User: The target is an Immunity protein 35 domain-containing protein from Gammaproteobacteria, and the binder is an antibody Fv.

Target: MSMNLVEAEKIVLSELAKPSISNGIEVGLLTDETIEKDWGWVFFYQSIDFIKSGDFLDMLGGNAPIMINKRTGELIHTGTAYEVNYYIKEYEGSL

Starting binder: VH: QVQLVQSGAEVKKPGASVKVSCKAFGYTFNMYLMHWVRQAPGQGLEWVGWILFFGGRTNYAQKFQGRVTMTRDTSISTAYMELSRLRSDDTAVYYCARLDTEIKTPTIWGQGTMVTVSS VL: DIQMTQSPSSVSASVGDRVTIACRASESMSNYFNWYQQRPGKAPQLLIYAASKLHSGVPSRFSGSGSGTDFTLTINSLQPEDFATYYCQQNPKKAPTFGGGTKLEIK

In silico complex, binder last:
């Protein structure tokens, strides 16, 4: 049974909360930017401070999108070197 | 390799509008903020405003309030700046520039778009 | 509004010279103070951020210093490729503000 969006968001937020990932910075999902695919979702995130303030000085850098496969539960980190569509196509080619 | 490629030069009459595009290559467009900066011939740099690709939030310099509109189309990784009610002192090269969120400064600039306003 | 006053407006110098460009802000703003180089017909390029930090790929002959309202850019051992206009810039809360520029001419 495939997971739903709420379950996927919890998985991503749990991953982002890890000390090795968050480095103590609170982050939130940019839910209006979530990309839905047949196989799952692509999540975007930012610092809670930026989400609240709208001040670009609060923006988190290096915040590569995270993908979730809704059938397998696989969590995939992307990168910031290319457009998100590059990482999506690379992953889809592996399916 | 991140690149910003802008639309070509425009010649306009006073009172018209212009819309400049800035297409981004090689980065996650939705995660970044785009500045617009202009430079009149022989003059310095003047900030026009910025657009946040997350949600489309904008901030305009007071001088341009009511005349500038910044938009984006995330499906084609493109930002736009539209300036209306053009006058001769709007003649300038218009640049888009991407904020580097680590150092909080624009680091990647488009090649510039010359907009000439003359009768 | 923050005003950024650059001096001198232009300078002529020889290869190998040391050149110093000054920038004064009308009021002190916490946050980043930056220097840009603009070669003729090109977009500006970042040289210095956070007052004194060299951007990636910038030669070590460039240095920045200052705090509060008074900042300087120094070019040690001027090279022919340093012919350009230099701009200071500060980010007063969400809004970049630029200095008027300093044109550096190489003799």
């Amino acid at each position: 049974m495939s997971m739903n969006l709420v379950e996927a968001e919890k998985i991503v937020l749990s991953e982002l909360a890890k000390p090795s990932i968050s480095n103590g910075i609170e982050v939130g999902l940019l839910t209006d930017e979530t990309i839905e695919k047949d196989w799952g979702w692509v999540f975007f995130y930012q610092s809670i401070d930026f989400i609240k303030s709208g001040d670009f000085l609060d923006m988190l850098g290096g915040n590569a999108p995270i993908m979730i496969n809704k059938r397998t539960g696989e969590l995939i980190h992307t990168g910031t070197a290319y457009e998100v569509n590059y990482y999506i196509k690379e992953y889809e080619g592996s399916l | 390799q991140v690149q910003l490629v802008q639309s070509g030069a425009e010649v306009k009459k006073p009172g018209a509008s212009v819309k400049v595009s800035c297409k981004a290559f090689g980065y996650t467009f939705n995660m970044y903020l785009m500045h617009w900066v202009r430079q009149a011939p022989g003059q310095g740099l003047e900030w026009v405003g910025w657009i946040l690709f997350f949600g489309g939030r904008t901030n305009y310099a007071q001088k341009f309030q009511g005349r500038v509109t910044m938009t984006r189309d995330t499906s084609i990784s493109t930002a736009y700046m539209e300036l209306s009610r053009l006058r001769s002192d709007d003649t300038a090269v218009y640049y888009c520039a991407r904020l580097d969120t680590e150092i909080k400064t624009p680091t990647i600039w488009g090649q510039g778009t010359m907009v000439t306003v003359s009768s | 509004d923050i005003q950024m006053t650059q001096s001198p407006s232009s300078v002529s110098a020889s290869v190998g010279d040391r050149v110093t460009i000054a920038c004064r802000a009308s009021e002190s703003m916490s946050n980043y103070f930056n220097w840009y180089q603009q070669r003729p017909g090109k977009a500006p390029q970042l040289l210095i951020y956070a007052a004194s930090k060299l951007h990636s790929g910038v030669p070590s002959r460039f240095s920045g210093s200052g705090s509060g309202t008074d900042f300087t850019l120094t070019i040690n051992s001027l090279q022919p490729e340093d012919f350009a206009t230099y701009y200071c810039q500060q980010n007063p809360k969400k809004a970049p503000t630029f200095g008027g520029g300093t044109k550096l001419e190489i003799k």

What is the site like?

Model: It spans helices, loops and a little strand. The target offers hydrophobic side chains at F44, F50, F56, L57 and M59, acidic ones at E33, D55 and E83, and mostly small residues along the G61 to P65 loop. All structures and binding effects here are computed predictions, and none is measured. Numbering runs sequentially along each chain.

User: The first trial swaps heavy L to Y at position 33, heavy L to I at position 99 and light Y to W at position 32. What happens?

Model: The starting design has no reliable pose, so its contacts are unknown. Predicted affinity falls relative to this parent, meaning the best design so far. The variant cannot be placed either, leaving the cause unclear.

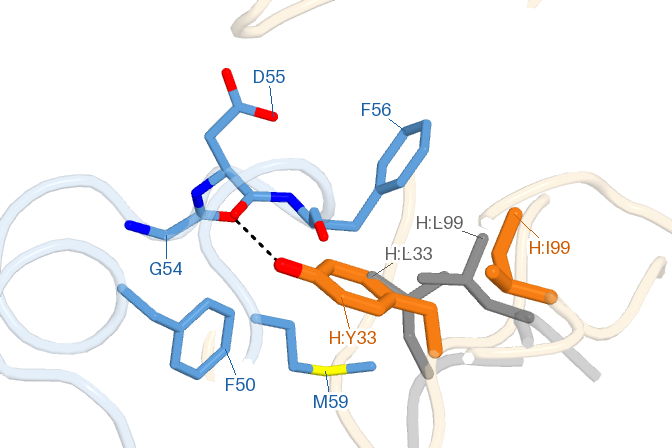
Heavy L to Y at position 33 and L to I at position 99, old side chains gray and new orange, with target F50, F56 and M59 in blue. Only one of the repeated predictions is pictured each time, with dashes for its possible hydrogen bonds; only those that persist from model to model count as bonds in the text.

User: What about heavy T to K at position 28 and L to F at position 52?

Model: The pair is predicted to be neutral, so the parent stays. Heavy K28 lies against target T80 and Y82, and heavy F52 against target F50 and M59, without evident benefit.

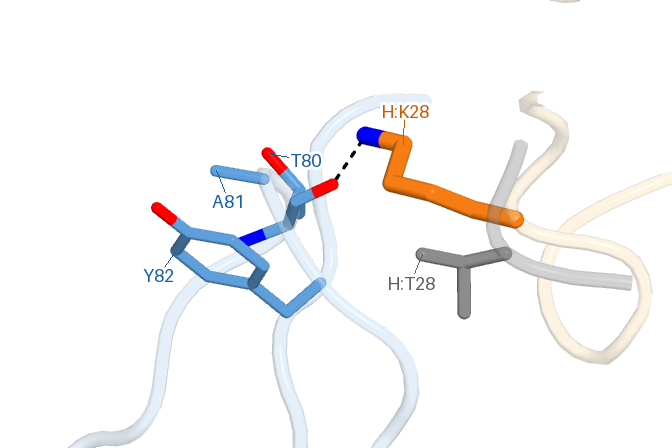
Heavy T to K at position 28 with target T80, A81 and Y82, the parent overlaid on the new pose.

User: And heavy G to D at position 26, T to L at position 28 and L to G at position 33?

Model: That gives a predicted loss, with no dependable pose to explain it.

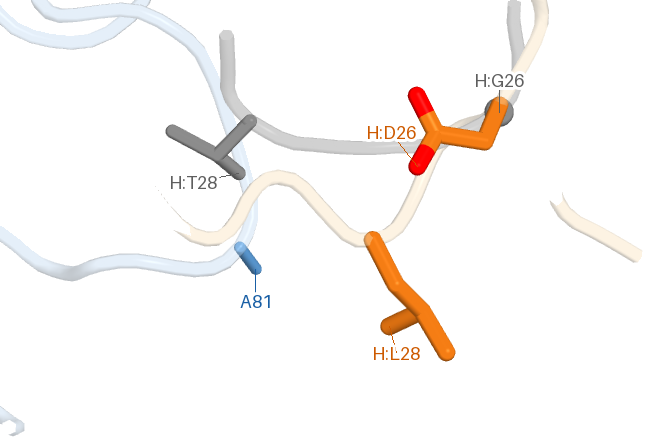
Heavy G to D at position 26 and T to L at position 28 with target A81, the parent overlaid on the new pose.

User: Heavy L to K at position 33, with light K to F at position 94?

Model: These swaps are predicted to be deleterious. The binder's placement stays uncertain, so neither can be singled out.

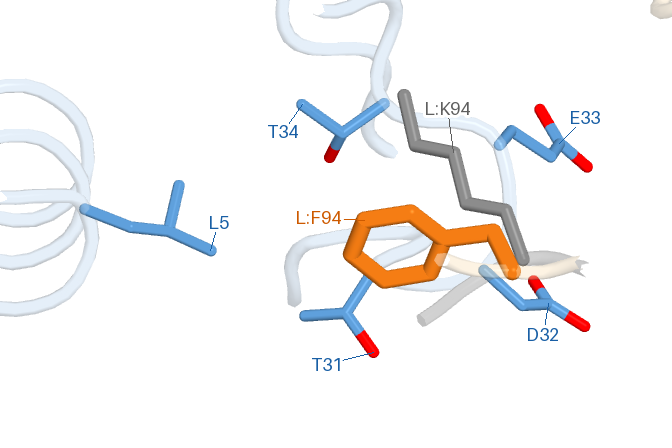
Light K to F at position 94 with target T31, D32 and E33, the parent overlaid on the new pose.

User: How about heavy R to G at position 57, with light N to R at positions 31 and 91?

Model: Predicted affinity falls, again without trustworthy contacts to interpret. The starting design remains the parent.

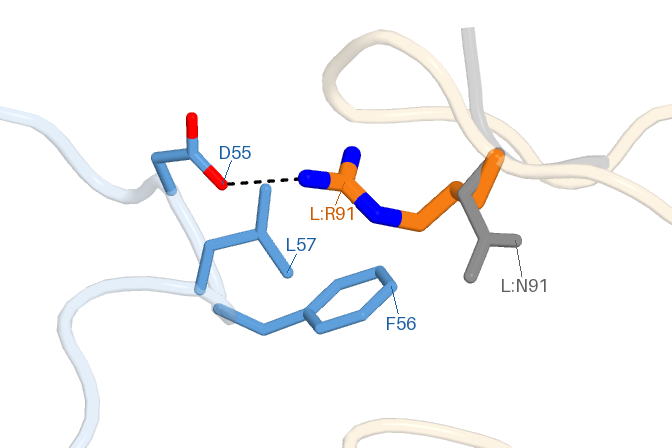
Light N to R at position 91, with target D55, F56 and L57.

User: Heavy T to S at position 28 and N to T at position 30, plus light K to Y at position 94?

Model: Predicted affinity is about level, and the swaps are not kept. Heavy S28 meets target T80, and heavy T30 grazes target P65. Light Y94 rests along target S53 to D55 and hydrogen-bonds to the S53 backbone. Plausible contacts alone do not ensure a predicted gain.

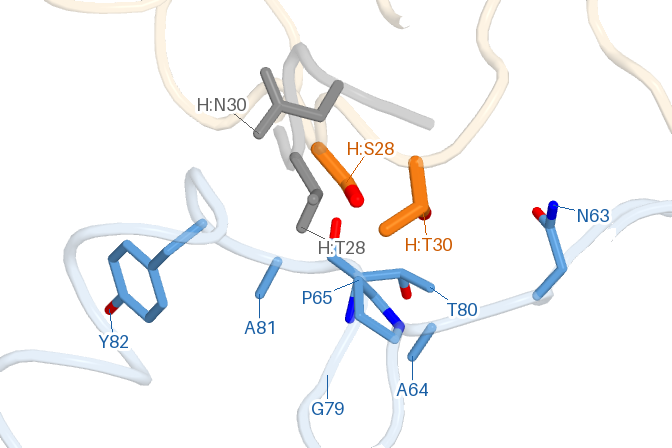
Heavy T to S at position 28 and N to T at position 30 with target P65 and T80, the parent overlaid on the new pose.

User: What does heavy F to L at position 54 do?

Model: Predicted affinity rises sharply, and this becomes the parent. Heavy L54 sits against target E33 and F44. As the only swap, it earns the credit: leucine stays hydrophobic but probably fits beside target F44 more easily than a bulky, rigid ring.

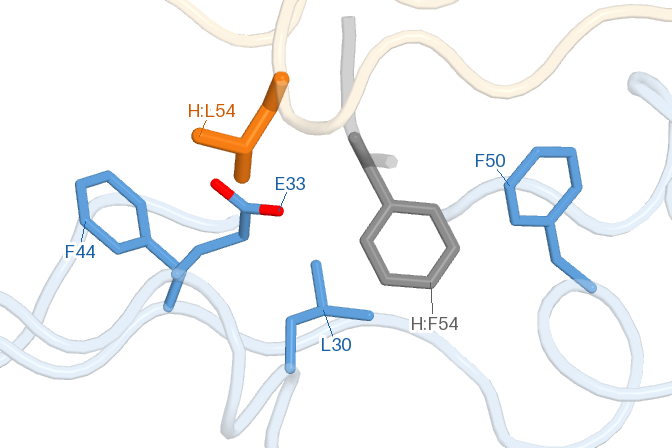
Heavy F to L at position 54, with target L30, E33, F44 and F50.

User: Next, heavy T to S at position 28, L to D at position 52 and G to T at position 55?

Model: In the parent, heavy T28 shares a backbone-to-backbone hydrogen bond with target E83, heavy L52 leans on target F50, and heavy G55 skims target E33. The result is a predicted gain, and all three swaps carry forward.

Heavy T55 now packs against target E33, while heavy S28 only brushes target T80, and heavy D52 target F50 and M59. Heavy L33 picks up target F50, but heavy F29, L54 and T101 lose their packing with target T80, E33 and M59, respectively. The new packing may outweigh these losses, though no swap is isolated.

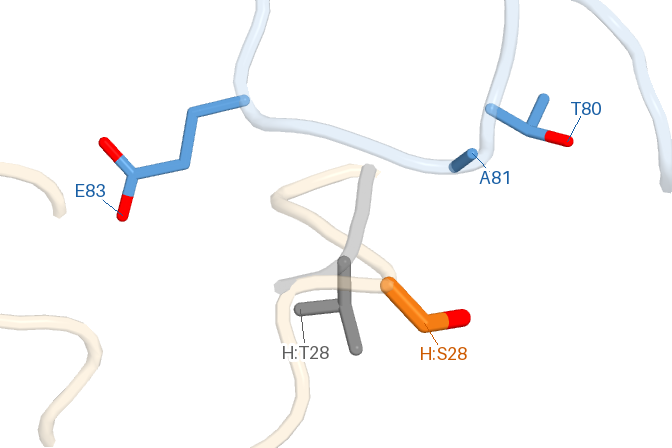
Heavy T to S at position 28, with target T80, A81 and E83.

User: Heavy M to N at position 31 and L to D at position 99?

Model: Heavy M31 lightly touches target N63, and heavy L99 presses on target F56. The predicted loss is large, and no reliable pose remains. Putting a charge against a phenyl ring is a plausible cost, though the methionine may matter too.

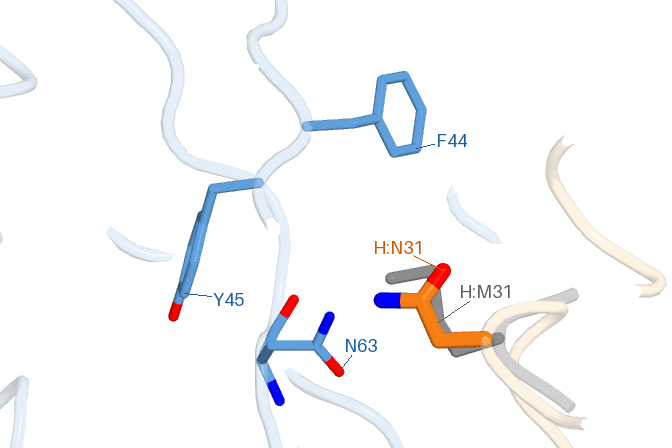
Heavy M to N at position 31 with target F44, Y45 and N63, the variant overlaid on the parent's pose.

User: What about heavy Y to L at position 27 and R to N at position 57, with light K to H at position 94?

Model: Heavy Y27 contacts target Y82, heavy R57 hydrogen-bonds to the backbone of target F50 and I51, and light K94 lies against target D55. Predicted affinity falls steeply.

Heavy L27 merely grazes target E83, heavy N57 has no lasting contact, and heavy L33 and W50 lose target F50. Light H94 meets target G54 and D55, hydrogen-bonding to the G54 backbone, and heavy K104 bonds to the target M59 backbone. These apparently cannot replace the aromatic packing and arginine's long reach.

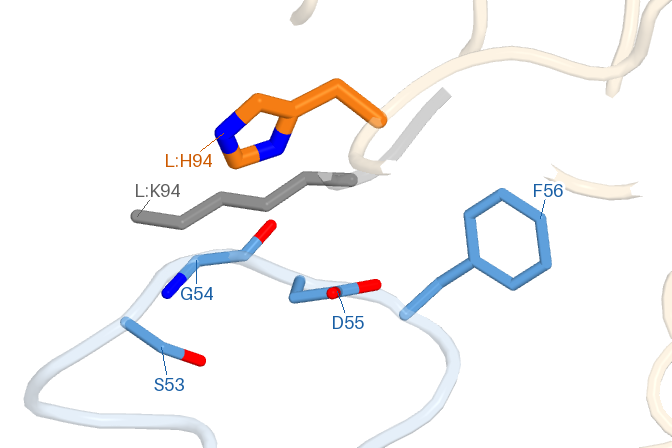
Light K to H at position 94, with target S53, G54 and D55.

User: And heavy G to R at position 26 with L to N at position 54?

Model: Heavy G26 just reaches target A81, while heavy L54 rests on target F44. The pair is predicted to be strongly deleterious, and the pose becomes uncertain. Polar asparagine probably suits target F44 less than the similarly sized leucine, and arginine may crowd the space around the former glycine.

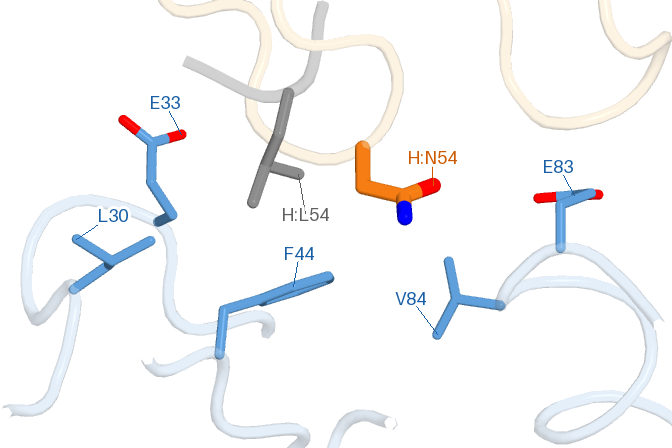
Heavy L to N at position 54, with target L30, E33 and F44.

User: Heavy S to F at position 28, with light S to N at position 30?

Model: Heavy S28 brushes target T80, and light S30 has no consistent partner. The swaps are predicted to be beneficial, making this the parent.

Heavy F28 skims target A81, Y82 and E83, and light N30 skims target L57. Meanwhile heavy F29 gains packing against target A64 and T80. The benefit may therefore be indirect, through better seating of that neighboring ring, though either swap could contribute.

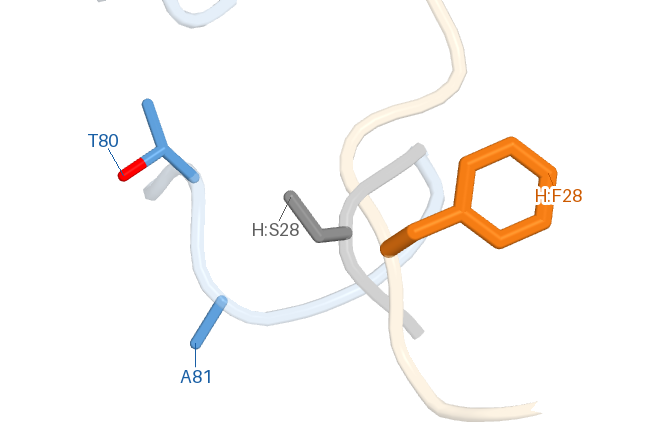
Heavy S to F at position 28, with target T80 and A81.

User: How do heavy T to S at position 101 and K to N at position 104 fare?

Model: Heavy T101 nestles against target M59 and G61, while heavy K104 lies along target L57 and hydrogen-bonds to its backbone. There is a large predicted loss, with no credible pose. Trimming both side chains may remove packing and put that bond out of reach.

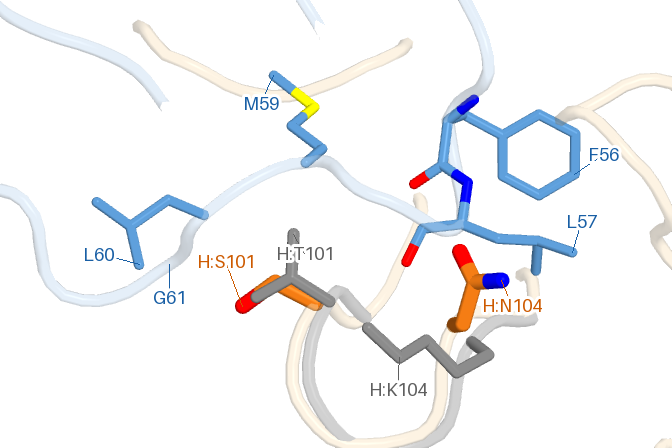
Heavy T to S at position 101 and K to N at position 104 with target L57, M59 and G61, the variant overlaid on the parent's pose.

User: Heavy F to S at position 28, plus light K to Y at position 94 and P to A at position 96?

Model: Heavy F28 has glancing contact with target A81 to E83, light K94 meets target D55, and light P96 meets target F56. Predicted affinity falls a long way, and the placement is unresolved. Losing a positive charge near the aspartate, losing proline's packing and undoing an accepted swap could each contribute.

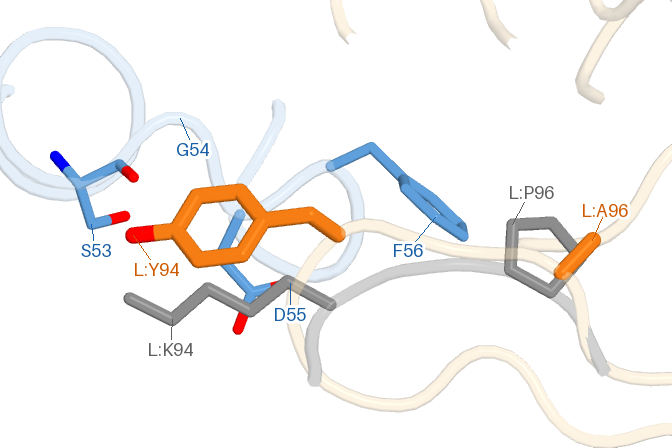
Light K to Y at position 94 and P to A at position 96 with target D55 and F56, the variant overlaid on the parent's pose.

User: What about heavy L to I at position 99 and light K to D at position 94?

Model: Heavy L99 contacts target F56, and light K94 target D55. This trial is predicted to be highly deleterious and yields no firm pose. The new aspartate may repel target D55, while isoleucine, branching nearer the backbone, may fit target F56 poorly.

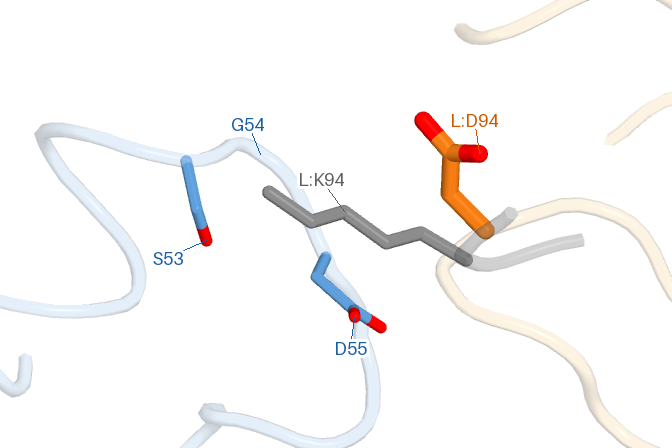
Light K to D at position 94, with target S53, G54 and D55.

User: Heavy N to F at position 30, together with light N to L at position 30?

Model: Heavy N30 sits against target E83, and light N30 grazes target L57. Predicted affinity falls. Heavy F30 still meets target E83, but light L30 makes no stable contact, and heavy F29 loses target N63, A64 and T80. The added ring may dislodge its neighbor.

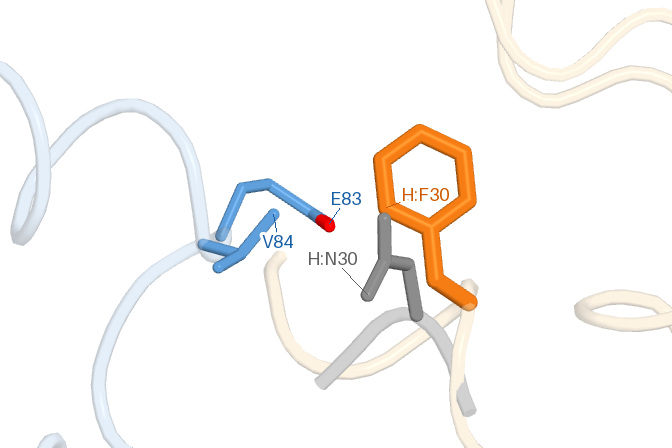
Heavy N to F at position 30, with target E83 and V84.

User: And heavy F to A at position 29 with light N to V at position 91?

Model: Heavy F29 covers target G62, N63, A64 and T80, while light N91 touches target F56 and L57. A large predicted loss follows.

Light V91 keeps both partners, but heavy A29 only brushes target T80. Heavy M31 loses target F44 and light K94 loses target D55, although heavy K104 gains a hydrogen bond to the target M59 backbone. The missing ring is the likelier cause, since alanine cannot fill its space.

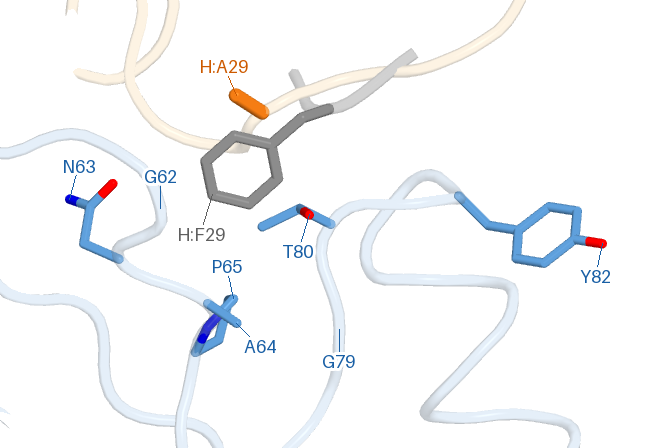
Heavy F to A at position 29, with target G62, N63, A64 and T80.

User: What does light N to S at position 91 do?

Model: Light N91 packs against target F56 and L57. The swap is predicted to be neutral, so the parent stays. Light S91 retains only target F56, while heavy W50 gains target F56 and light K94 gains target G54, perhaps compensating.

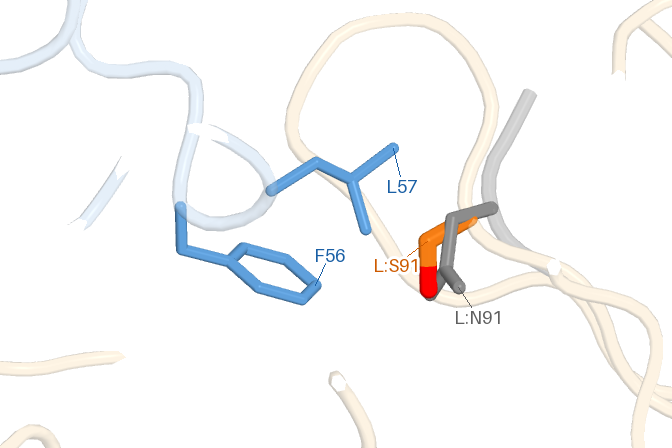
Light N to S at position 91, with target F56 and L57.

User: Which design is best overall?

Model: The one from trial 12: VH: QVQLVQSGAEVKKPGASVKVSCKAFGYFFNMYLMHWVRQAPGQGLEWVGWIDFLTGRTNYAQKFQGRVTMTRDTSISTAYMELSRLRSDDTAVYYCARLDTEIKTPTIWGQGTMVTVSS VL: DIQMTQSPSSVSASVGDRVTIACRASESMNNYFNWYQQRPGKAPQLLIYAASKLHSGVPSRFSGSGSGTDFTLTINSLQPEDFATYYCQQNPKKAPTFGGGTKLEIK

It carries heavy T to F at position 28, L to D at position 52, F to L at position 54 and G to T at position 55, plus light S to N at position 30. Its predicted affinity is far above the start's, and its interface is modelled with confidence.

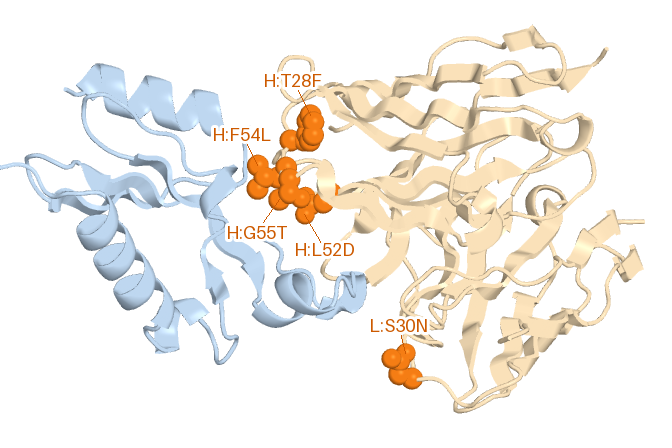
The final complex, target pale blue and binder pale orange, with side chains that differ from the start as orange spheres.

User: What does this target want from a binder?

Model: The predictions favor a medium-sized hydrophobic side chain at heavy position 54, beside target F44; leucine there is the only isolated predicted gain.

Contacts and combined swaps suggest the rest. Favored are aromatic heavy F29 against target G62 to A64 and T80, and heavy Y27 against target Y82. Nonpolar heavy M31 covers target F44, heavy L33 and W50 cover target F50, and heavy L99 and light P96 flank target F56. Heavy T101 fits against target M59 and G61. Long, basic side chains suit heavy positions 57 and 104, which hydrogen-bond to the target backbone, and light position 94, beside target D55. Light position 91 tolerates serine.

The predictions disfavor combinations that shrink heavy F29, R57, T101 or K104, make heavy position 54 or 99 polar, add bulk at heavy position 30, or place an acid next to target D55.